# A minibinder against a Sulfobacillus nucleotidyl transferase domain

The binder covered a surface made of a helix, a short strand and the neighboring loops and helical turns, where hydrophobic side chains lay among charged ones. This surface belonged to a polymerase nucleotidyl transferase domain-containing protein from Sulfobacillus, and the sequence shown may be a single domain of it.

Target sequence: MPPRVDIPEHLPISIDPNRLTILCRRYGIRELALFGSVLRDDFTSQSDIDVLYDVEPTSPIRSLFDVGRLVVDLEELLGRRVDVSNKQRLYPVLRDEILSTRRVIYAET

Starting minibinder, 77 residues: SIREYTFEFEGKNRSGKKLKNDAGLSPKGLEIEKEYDKQFEQHLEKIRKEFGYDVPPFIKLRRDDDGNLVVTVYIFN

Predicted starting complex, target first:
Amino acid sequence: MPPRVDIPEHLPISIDPNRLTILCRRYGIRELALFGSVLRDDFTSQSDIDVLYDVEPTSPIRSLFDVGRLVVDLEELLGRRVDVSNKQRLYPVLRDEILSTRRVIYAET
Amino acid sequence: SIREYTFEFEGKNRSGKKLKNDAGLSPKGLEIEKEYDKQFEQHLEKIRKEFGYDVPPFIKLRRDDDGNLVVTVYIFN
Repeated sequence: MPPRVDIPEHLPISIDPNRLTILCRRYGIRELALFGSVLRDDFTSQSDIDVLYDVEPTSPIRSLFDVGRLVVDLEELLGRRVDVSNKQRLYPVLRDEILSTRRVIYAET
Repeated sequence: SIREYTFEFEGKNRSGKKLKNDAGLSPKGLEIEKEYDKQFEQHLEKIRKEFGYDVPPFIKLRRDDDGNLVVTVYIFN
């Protein structure tokens, strides 16, 4: 099954869907979403991009530095600094807000 | 209220530059990464002991301009 890639037209950034797929497959990502100011009118040239990731159980991400490598690759893809957060480690009160406002741009089927 | 803790881990051989993918990471580099993972787990254990809670903290990761891995831990209490 091919992954679902859904990149909104009105983002202030440009995302190559083929590079996104390659990156997500490399890191065993089953869902990648944007949240925070990139989705709102208060996004500026100084804003970092908030990225939420969720991984397959077999993902090669095992350590802090595996996530560090993911950050570098995402910055190259998105052309901007990123902050990454793990969907599986959201605190409950933040979980509802983030999950209700996030925009999923990549999902495995 | 929100408590915030920030930890910085020096980037290998890439200080002052972003990390590059290196599928052939040296044994020395992997040893350093394991040591930093251990240090971070020790920091988390101190936080857990202080707050004695069952809910995982919110953790953000980013790279700074020098290539350091910056880990921020948020506690909501």

All structures and effects on binding described here were computed, and none was measured. Each variant was compared with the parent sequence, meaning the best design up to that point, and its swaps were carried forward only where stated.

## Around the target helix

As for L61V/L69Y, in the binder's second and third strands, the design ended up with worse predicted binding. Both leucines had rested against target Leu64, and neither replacement did. Val61 kept the backbone hydrogen bond to target Val84 and met Val67 and Val71, while Tyr69 lay against target Phe65 and Gly68. Uncovering Leu64 may have been the cost, though the swaps shared that change.

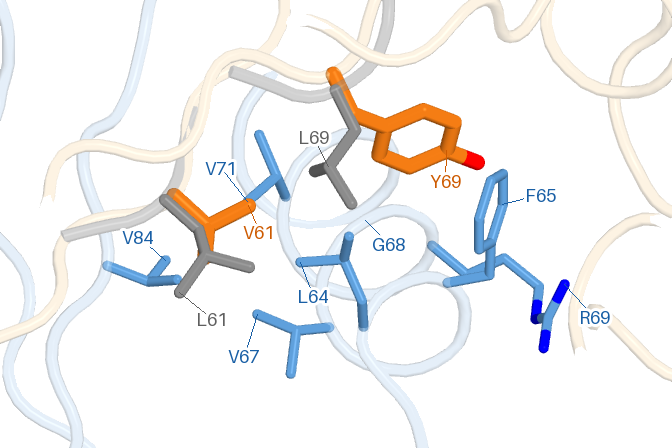
L61V/L69Y near target Leu64, Phe65, Val67 and Val84, with old side chains gray, new ones orange and target residues blue. Only one of the repeated predictions is pictured each time, with dashes for its possible hydrogen bonds; the discussion ignores those that don't recur across predictions.

Judged against the parent sequence, G16K conferred essentially no change in predicted binding. In this variant, lysine in the binder's first helix found no lasting partner on the target, just as glycine had found none.

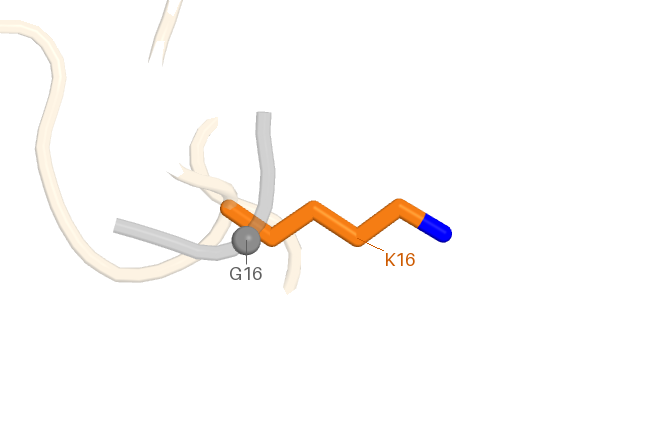
G16K, with no target residue near enough to be drawn.

L25F/F40I, in a binder loop and the second helix, strongly disfavored modelled binding. Leu25 had only grazed target Arg69, whereas Phe40 had pressed against target Leu64. The variant could not be placed reliably on the target. The shorter, branched isoleucine may have covered Leu64 poorly, but neither swap was tested alone.

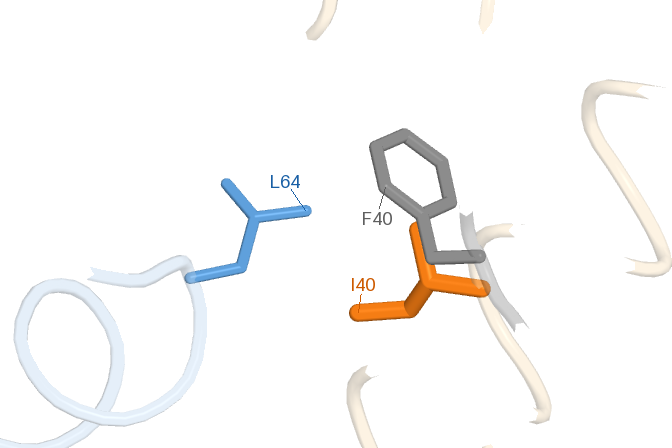
F40I beside target Leu64.

The L19K variant's predicted binding paralleled that of the parent sequence. Leu19, in the binder's first helix, had lain over target Gly68, and lysine held no steady contact. Elsewhere, binder Arg63 settled against target Val72. Either the leucine contact was worth little or the new packing offset its loss.

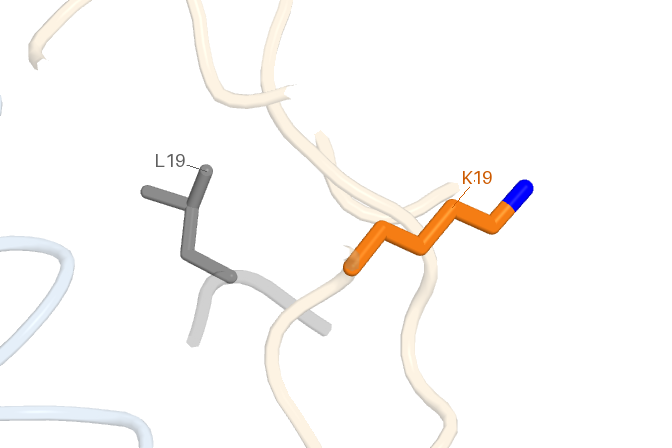
L19K, with the old binder laid onto the new pose and no target residue close enough to show.

As for Y36F/L69Y, the binder was predicted to bind far worse. Tyr36 in its second helix and Leu69 in its third strand had both met target Phe65, with the leucine also touching Leu64. No dependable complex emerged, and this pair could not separate the loss of a hydroxyl at one position from added bulk at the other.

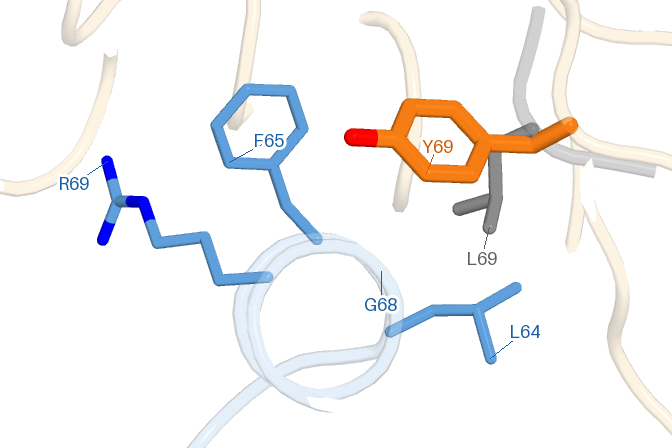
L69Y near target Leu64, Phe65, Gly68 and Arg69.

Judged against the parent sequence, E33W conferred greatly diminished computed binding. Glu33, in the binder's second helix, had leaned on target Phe65 and formed a salt bridge with target Arg69. Tryptophan removed the charge and added a large ring, either of which might explain why the variant found no convincing position.

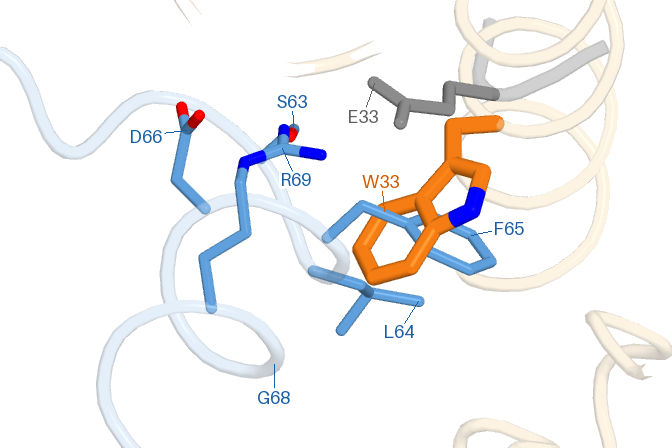
E33W laid onto the earlier design's pose, near target Ser63, Phe65, Asp66 and Arg69.

F9I/L25E, in the binder's first strand and a loop, disfavored predicted binding. Phe9 had helped cover target Leu64, and Leu25 had brushed target Arg69. Glutamate could in principle pair with that arginine, but the modelled arrangement was too uncertain to show this or to assign the loss to either swap.

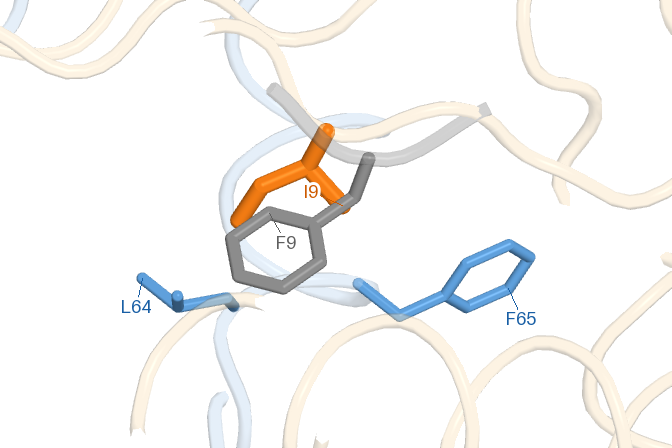
F9I beside target Leu64 and Phe65.

## Along the binder's second strand

The L61R variant's predicted binding fell far below that of the parent sequence. Binder Leu61 had nestled against target Leu64 and Val67 while its backbone hydrogen-bonded to that of Val84. With arginine, no trustworthy placement remained. The likely difficulty was burying a charge among hydrophobic side chains, which cannot replace the water it gives up.

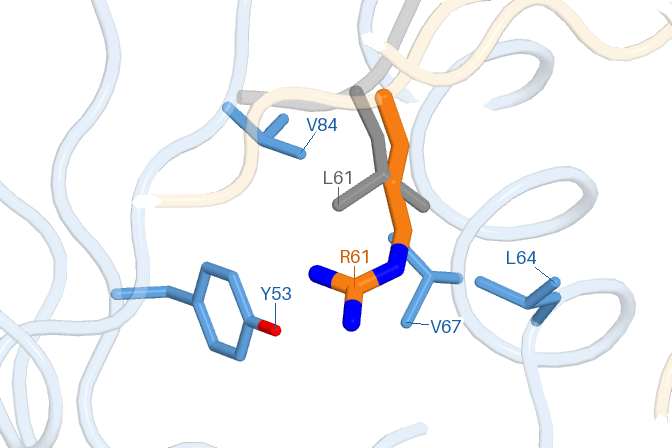
L61R among target Tyr53, Leu64, Val67 and Val84.

As for F58L, the binder ended up binding worse in the prediction. Its Phe58 had fitted against target Ser85, Leu90 and Leu94, whereas leucine only skimmed these and their neighbors. Hydrophobic character alone was apparently insufficient without the reach and broad face of the ring.

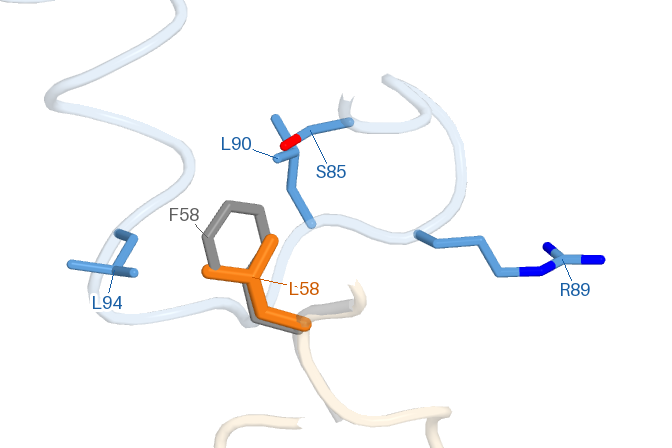
F58L near target Ser85, Arg89, Leu90 and Leu94.

Judged against the parent sequence, R62L conferred much weaker predicted binding. Binder Arg62 had lain against target Asp83, and the leucine variant gave no reliable complex. A positive charge near that acid may have helped, although no salt bridge had been seen and the contact did not fully explain so large a loss.

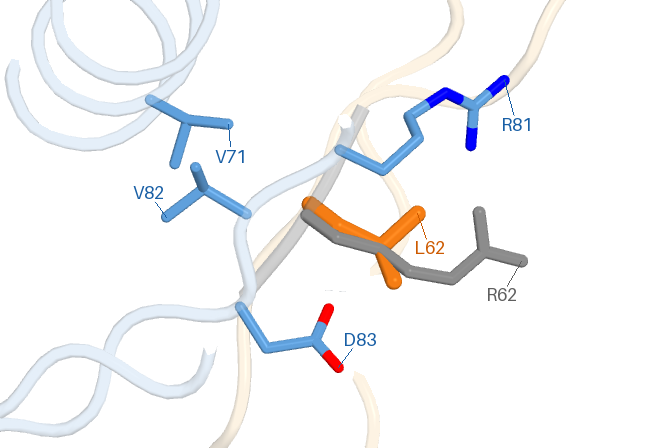
R62L near target Val71, Arg81, Val82 and Asp83.

R63V, next along the same strand, strongly favored predicted binding. Binder Arg63 had made only glancing contact with target Val71, Val72 and Glu75, but valine sat snugly against Gly68, Val71 and Val72. Valine suits a strand, and its compact hydrophobic shape probably matched the space beside the target's glycine.

Binder Ile59 also gained a backbone hydrogen bond to target Ser85. The improvement came even though like charges drew close, binder Glu33 to target Asp66 and binder Arg48 to target Arg89. R63V was carried forward into the parent sequence.

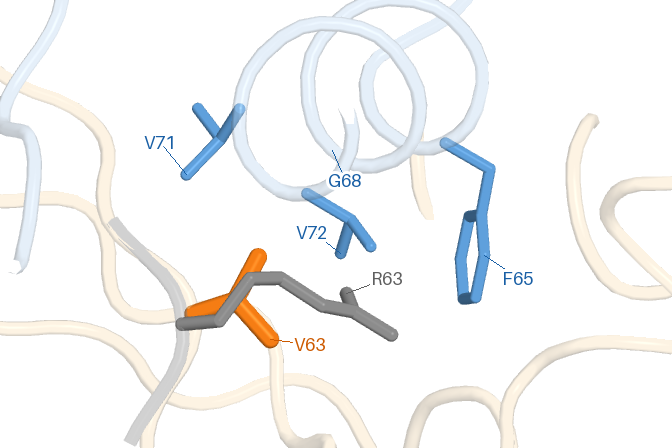
R63V with target Phe65, Gly68, Val71 and Val72.

## The start of the target helix and the Tyr91 loop

The L69Y variant's computed binding greatly underperformed that of the new parent sequence. Tyrosine touched target Leu64 and Phe65, as binder Leu69 had. Farther off, binder Pro56 gained contact with target Tyr91, and binder Val55 left target Pro92. These shifts did not readily explain the loss, but a larger ring with a polar tip may have fitted poorly, consistent with both earlier variants that contained it.

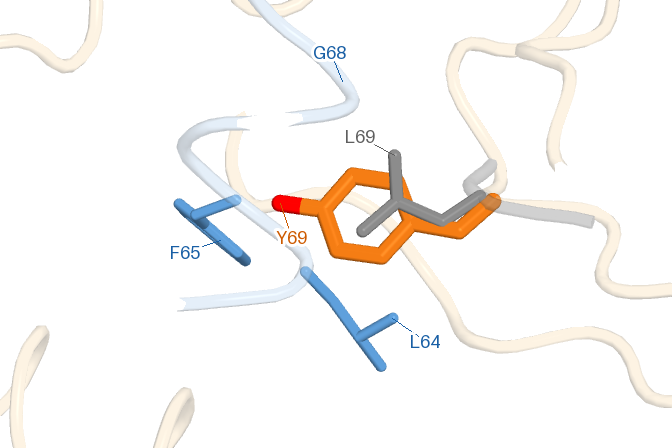
L69Y beside target Leu64, Phe65 and Gly68.

As for D37Y, in the second helix, the binder ended up with far worse predicted binding. Asp37 had touched target Ser63 and hydrogen-bonded to the backbone of Leu64. Tyrosine kept both interactions and added packing against Leu64, which gained binder Leu61 as a neighbor but lost binder Phe9. The bulky ring perhaps disturbed the fit at the start of the target helix, though the contacts alone left the cause unclear.

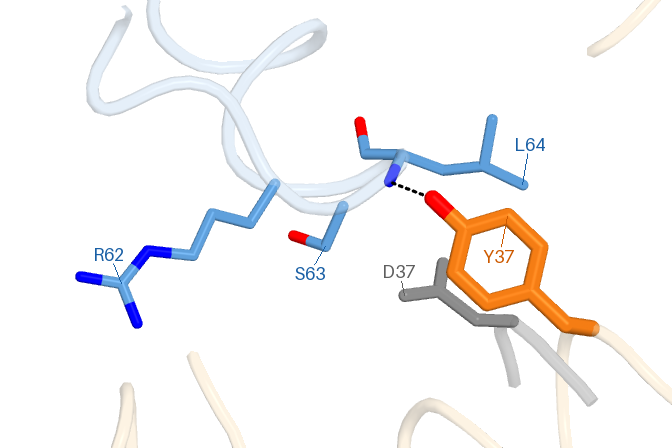
D37Y near target Arg62, Ser63 and Leu64.

Judged against the parent sequence, P57I conferred improved modelled binding. At the start of the binder's second strand, Pro57 had scarcely reached target Arg89. Isoleucine instead rested on target Tyr91, and binder Pro56 met Tyr91 and Val93. In exchange, binder Val55 left target Tyr91 and Pro92, and binder Phe76 lost a backbone hydrogen bond to Tyr91. A strand-favoring hydrophobic residue against the aromatic ring seemed to outweigh those losses. P57I joined R63V in the parent sequence.

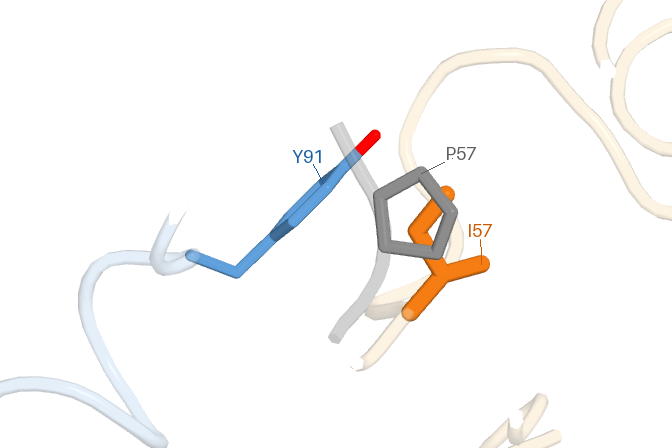
P57I beside target Tyr91.

D37T, in the binder's second helix, had a neutral influence on predicted binding. Threonine preserved the contact with target Ser63 and the hydrogen bond to the Leu64 backbone, and both it and binder Leu61 gained packing against Leu64. Read alongside D37Y, this suggested that a small polar side chain mattered more than a negative charge. The parent sequence kept Asp37.

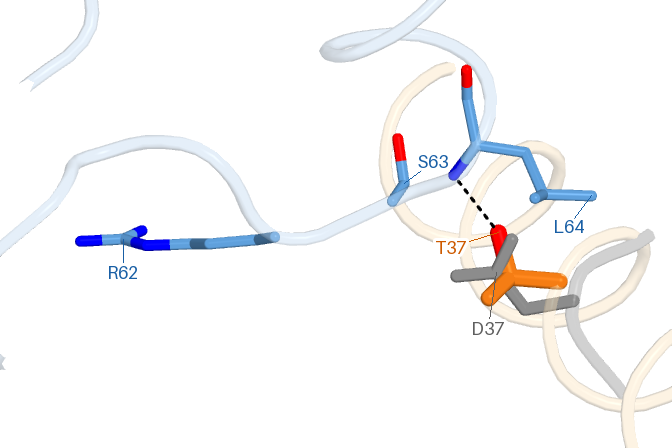
D37T near target Arg62, Ser63 and Leu64.

## The target strand and the charged rim

The E10M/K60Y variant's predicted binding paralleled that of the parent sequence. Binder loop position 10 only brushed target Phe65 with either residue. In the second strand, Lys60 had formed a salt bridge with target Asp83, whereas tyrosine spread over target Phe35, Asp50, Asp83, Val84 and Ser85 and hydrogen-bonded to Asp50. The broader contact may merely have repaid the lost charge pair, and neither swap was kept.

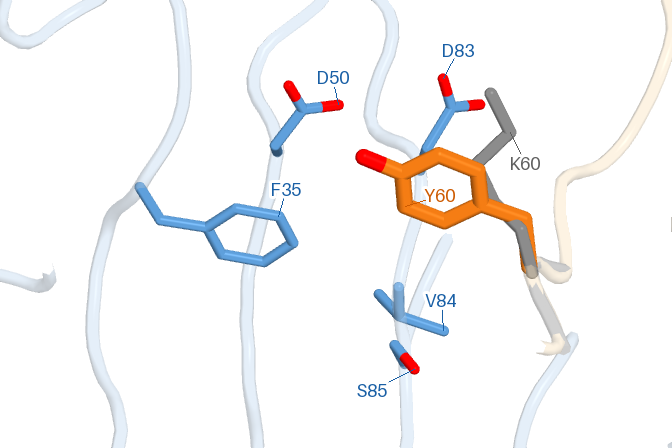
K60Y with target Phe35, Asp50, Asp83, Val84 and Ser85.

As for K18R/F58K, the binder was computed to bind far worse. Its Lys18, in the first helix, had sat near the like charge of target Arg81, and arginine just grazed target Val72. Binder Phe58 had been seated among target Phe35, Ser85, Leu90, Leu94 and Ile98. Lysine hardly reached the leucines, and binder Ile59 lost its backbone hydrogen bond to Ser85. Losing the ring was a plausible cause, given F58L, although these swaps were not separated.

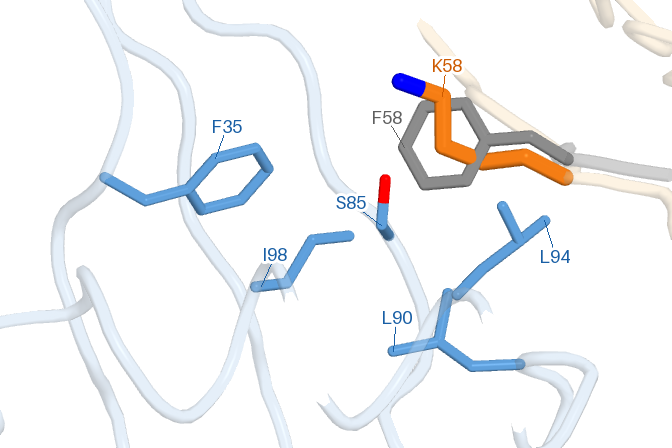
F58K among target Phe35, Ser85, Leu90, Leu94 and Ile98.

Judged against the parent sequence, G16K/K60L conferred improved predicted binding. Where glycine had made no steady contact, binder Lys16 now lay across target Val72 and formed a salt bridge with Glu75. Binder Leu60 stayed against target Asp83 without the former salt bridge. The binder's first helix also engaged more fully, with Leu19 touching target Phe65 and making a backbone hydrogen bond to target Arg69, and Lys20 meeting target Val72.

G16K alone had been neutral in the starting design, so the gain could have come from K60L, from the pair, or from the changed background. Both swaps entered the parent sequence.

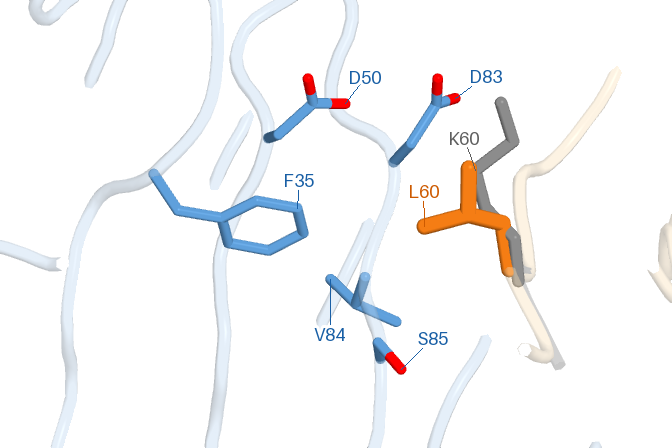
K60L with target Phe35, Asp50, Asp83, Val84 and Ser85.

E33K/L61R, in the binder's second helix and second strand, strongly disfavored predicted binding. Glu33 had hydrogen-bonded to target Ser63, touched Phe65 and paired with Arg69, despite the nearby Asp66. Binder Leu61 had packed against target Leu64, Val67 and Val84. No credible arrangement was found for the variant. Lysine might have repelled Arg69, but L61R had already been very damaging alone, so the effect of the charge reversal remained unknown.

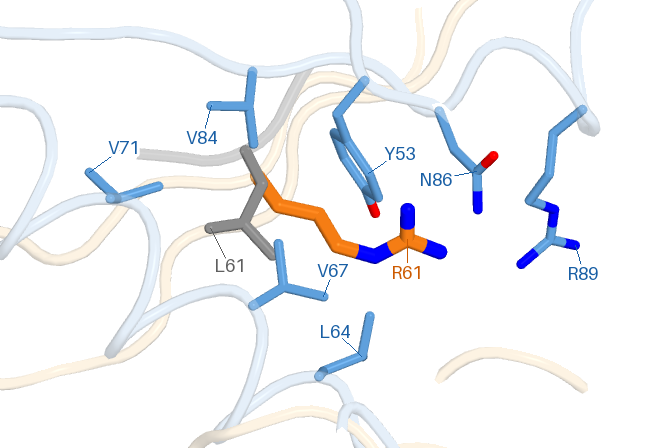
L61R laid onto the earlier design's pose, near target Leu64, Val67, Val71 and Val84.

## The interface as a whole

The best design in the series carried G16K/P57I/K60L/R63V. It was predicted to bind far better than the starting design, and its interface was modelled with confidence.

Final sequence: SIREYTFEFEGKNRSKKKLKNDAGLSPKGLEIEKEYDKQFEQHLEKIRKEFGYDVPIFILLRVDDDGNLVVTVYIFN

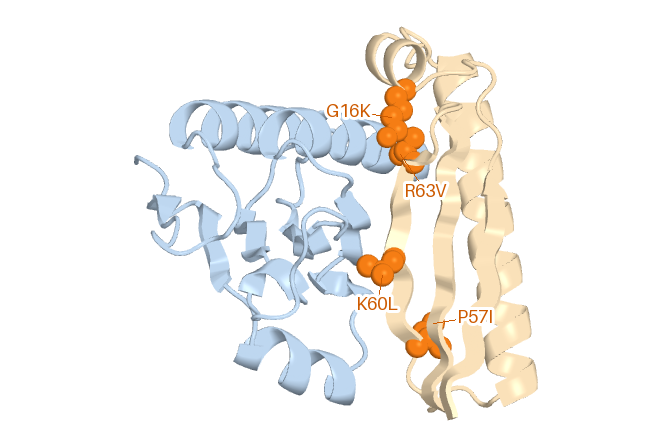
The whole final complex, with the target pale blue, the binder pale orange and side chains that differ from the start as orange spheres.

The predictions favored a largely hydrophobic second strand in the binder, held by backbone hydrogen bonds from Ile59 and Leu61 to target Ser85 and Val84. Along it they preferred isoleucine at 57 against target Tyr91, an aromatic ring at 58 against target Leu90 and Leu94, leucine at 61 against target Leu64 and Val67, and a compact valine at 63 against target Gly68, Val71 and Val72. Binder Phe9, Tyr36, Phe40 and Leu69 completed the cover over target Leu64 and Phe65, though only Leu69 was varied alone.

Around that core, the favored binder had glutamate at 33 facing target Arg69 and a small hydrogen-bonding residue, aspartate or threonine, at 37. Lysine at 16, reaching target Glu75, was favored together with leucine at 60. The predictions argued against positive charge at the binder's hydrophobic positions 58 and 61, a smaller side chain at 58, bulky aromatic rings at 33, 37 and 69, and leucine in place of its Arg62.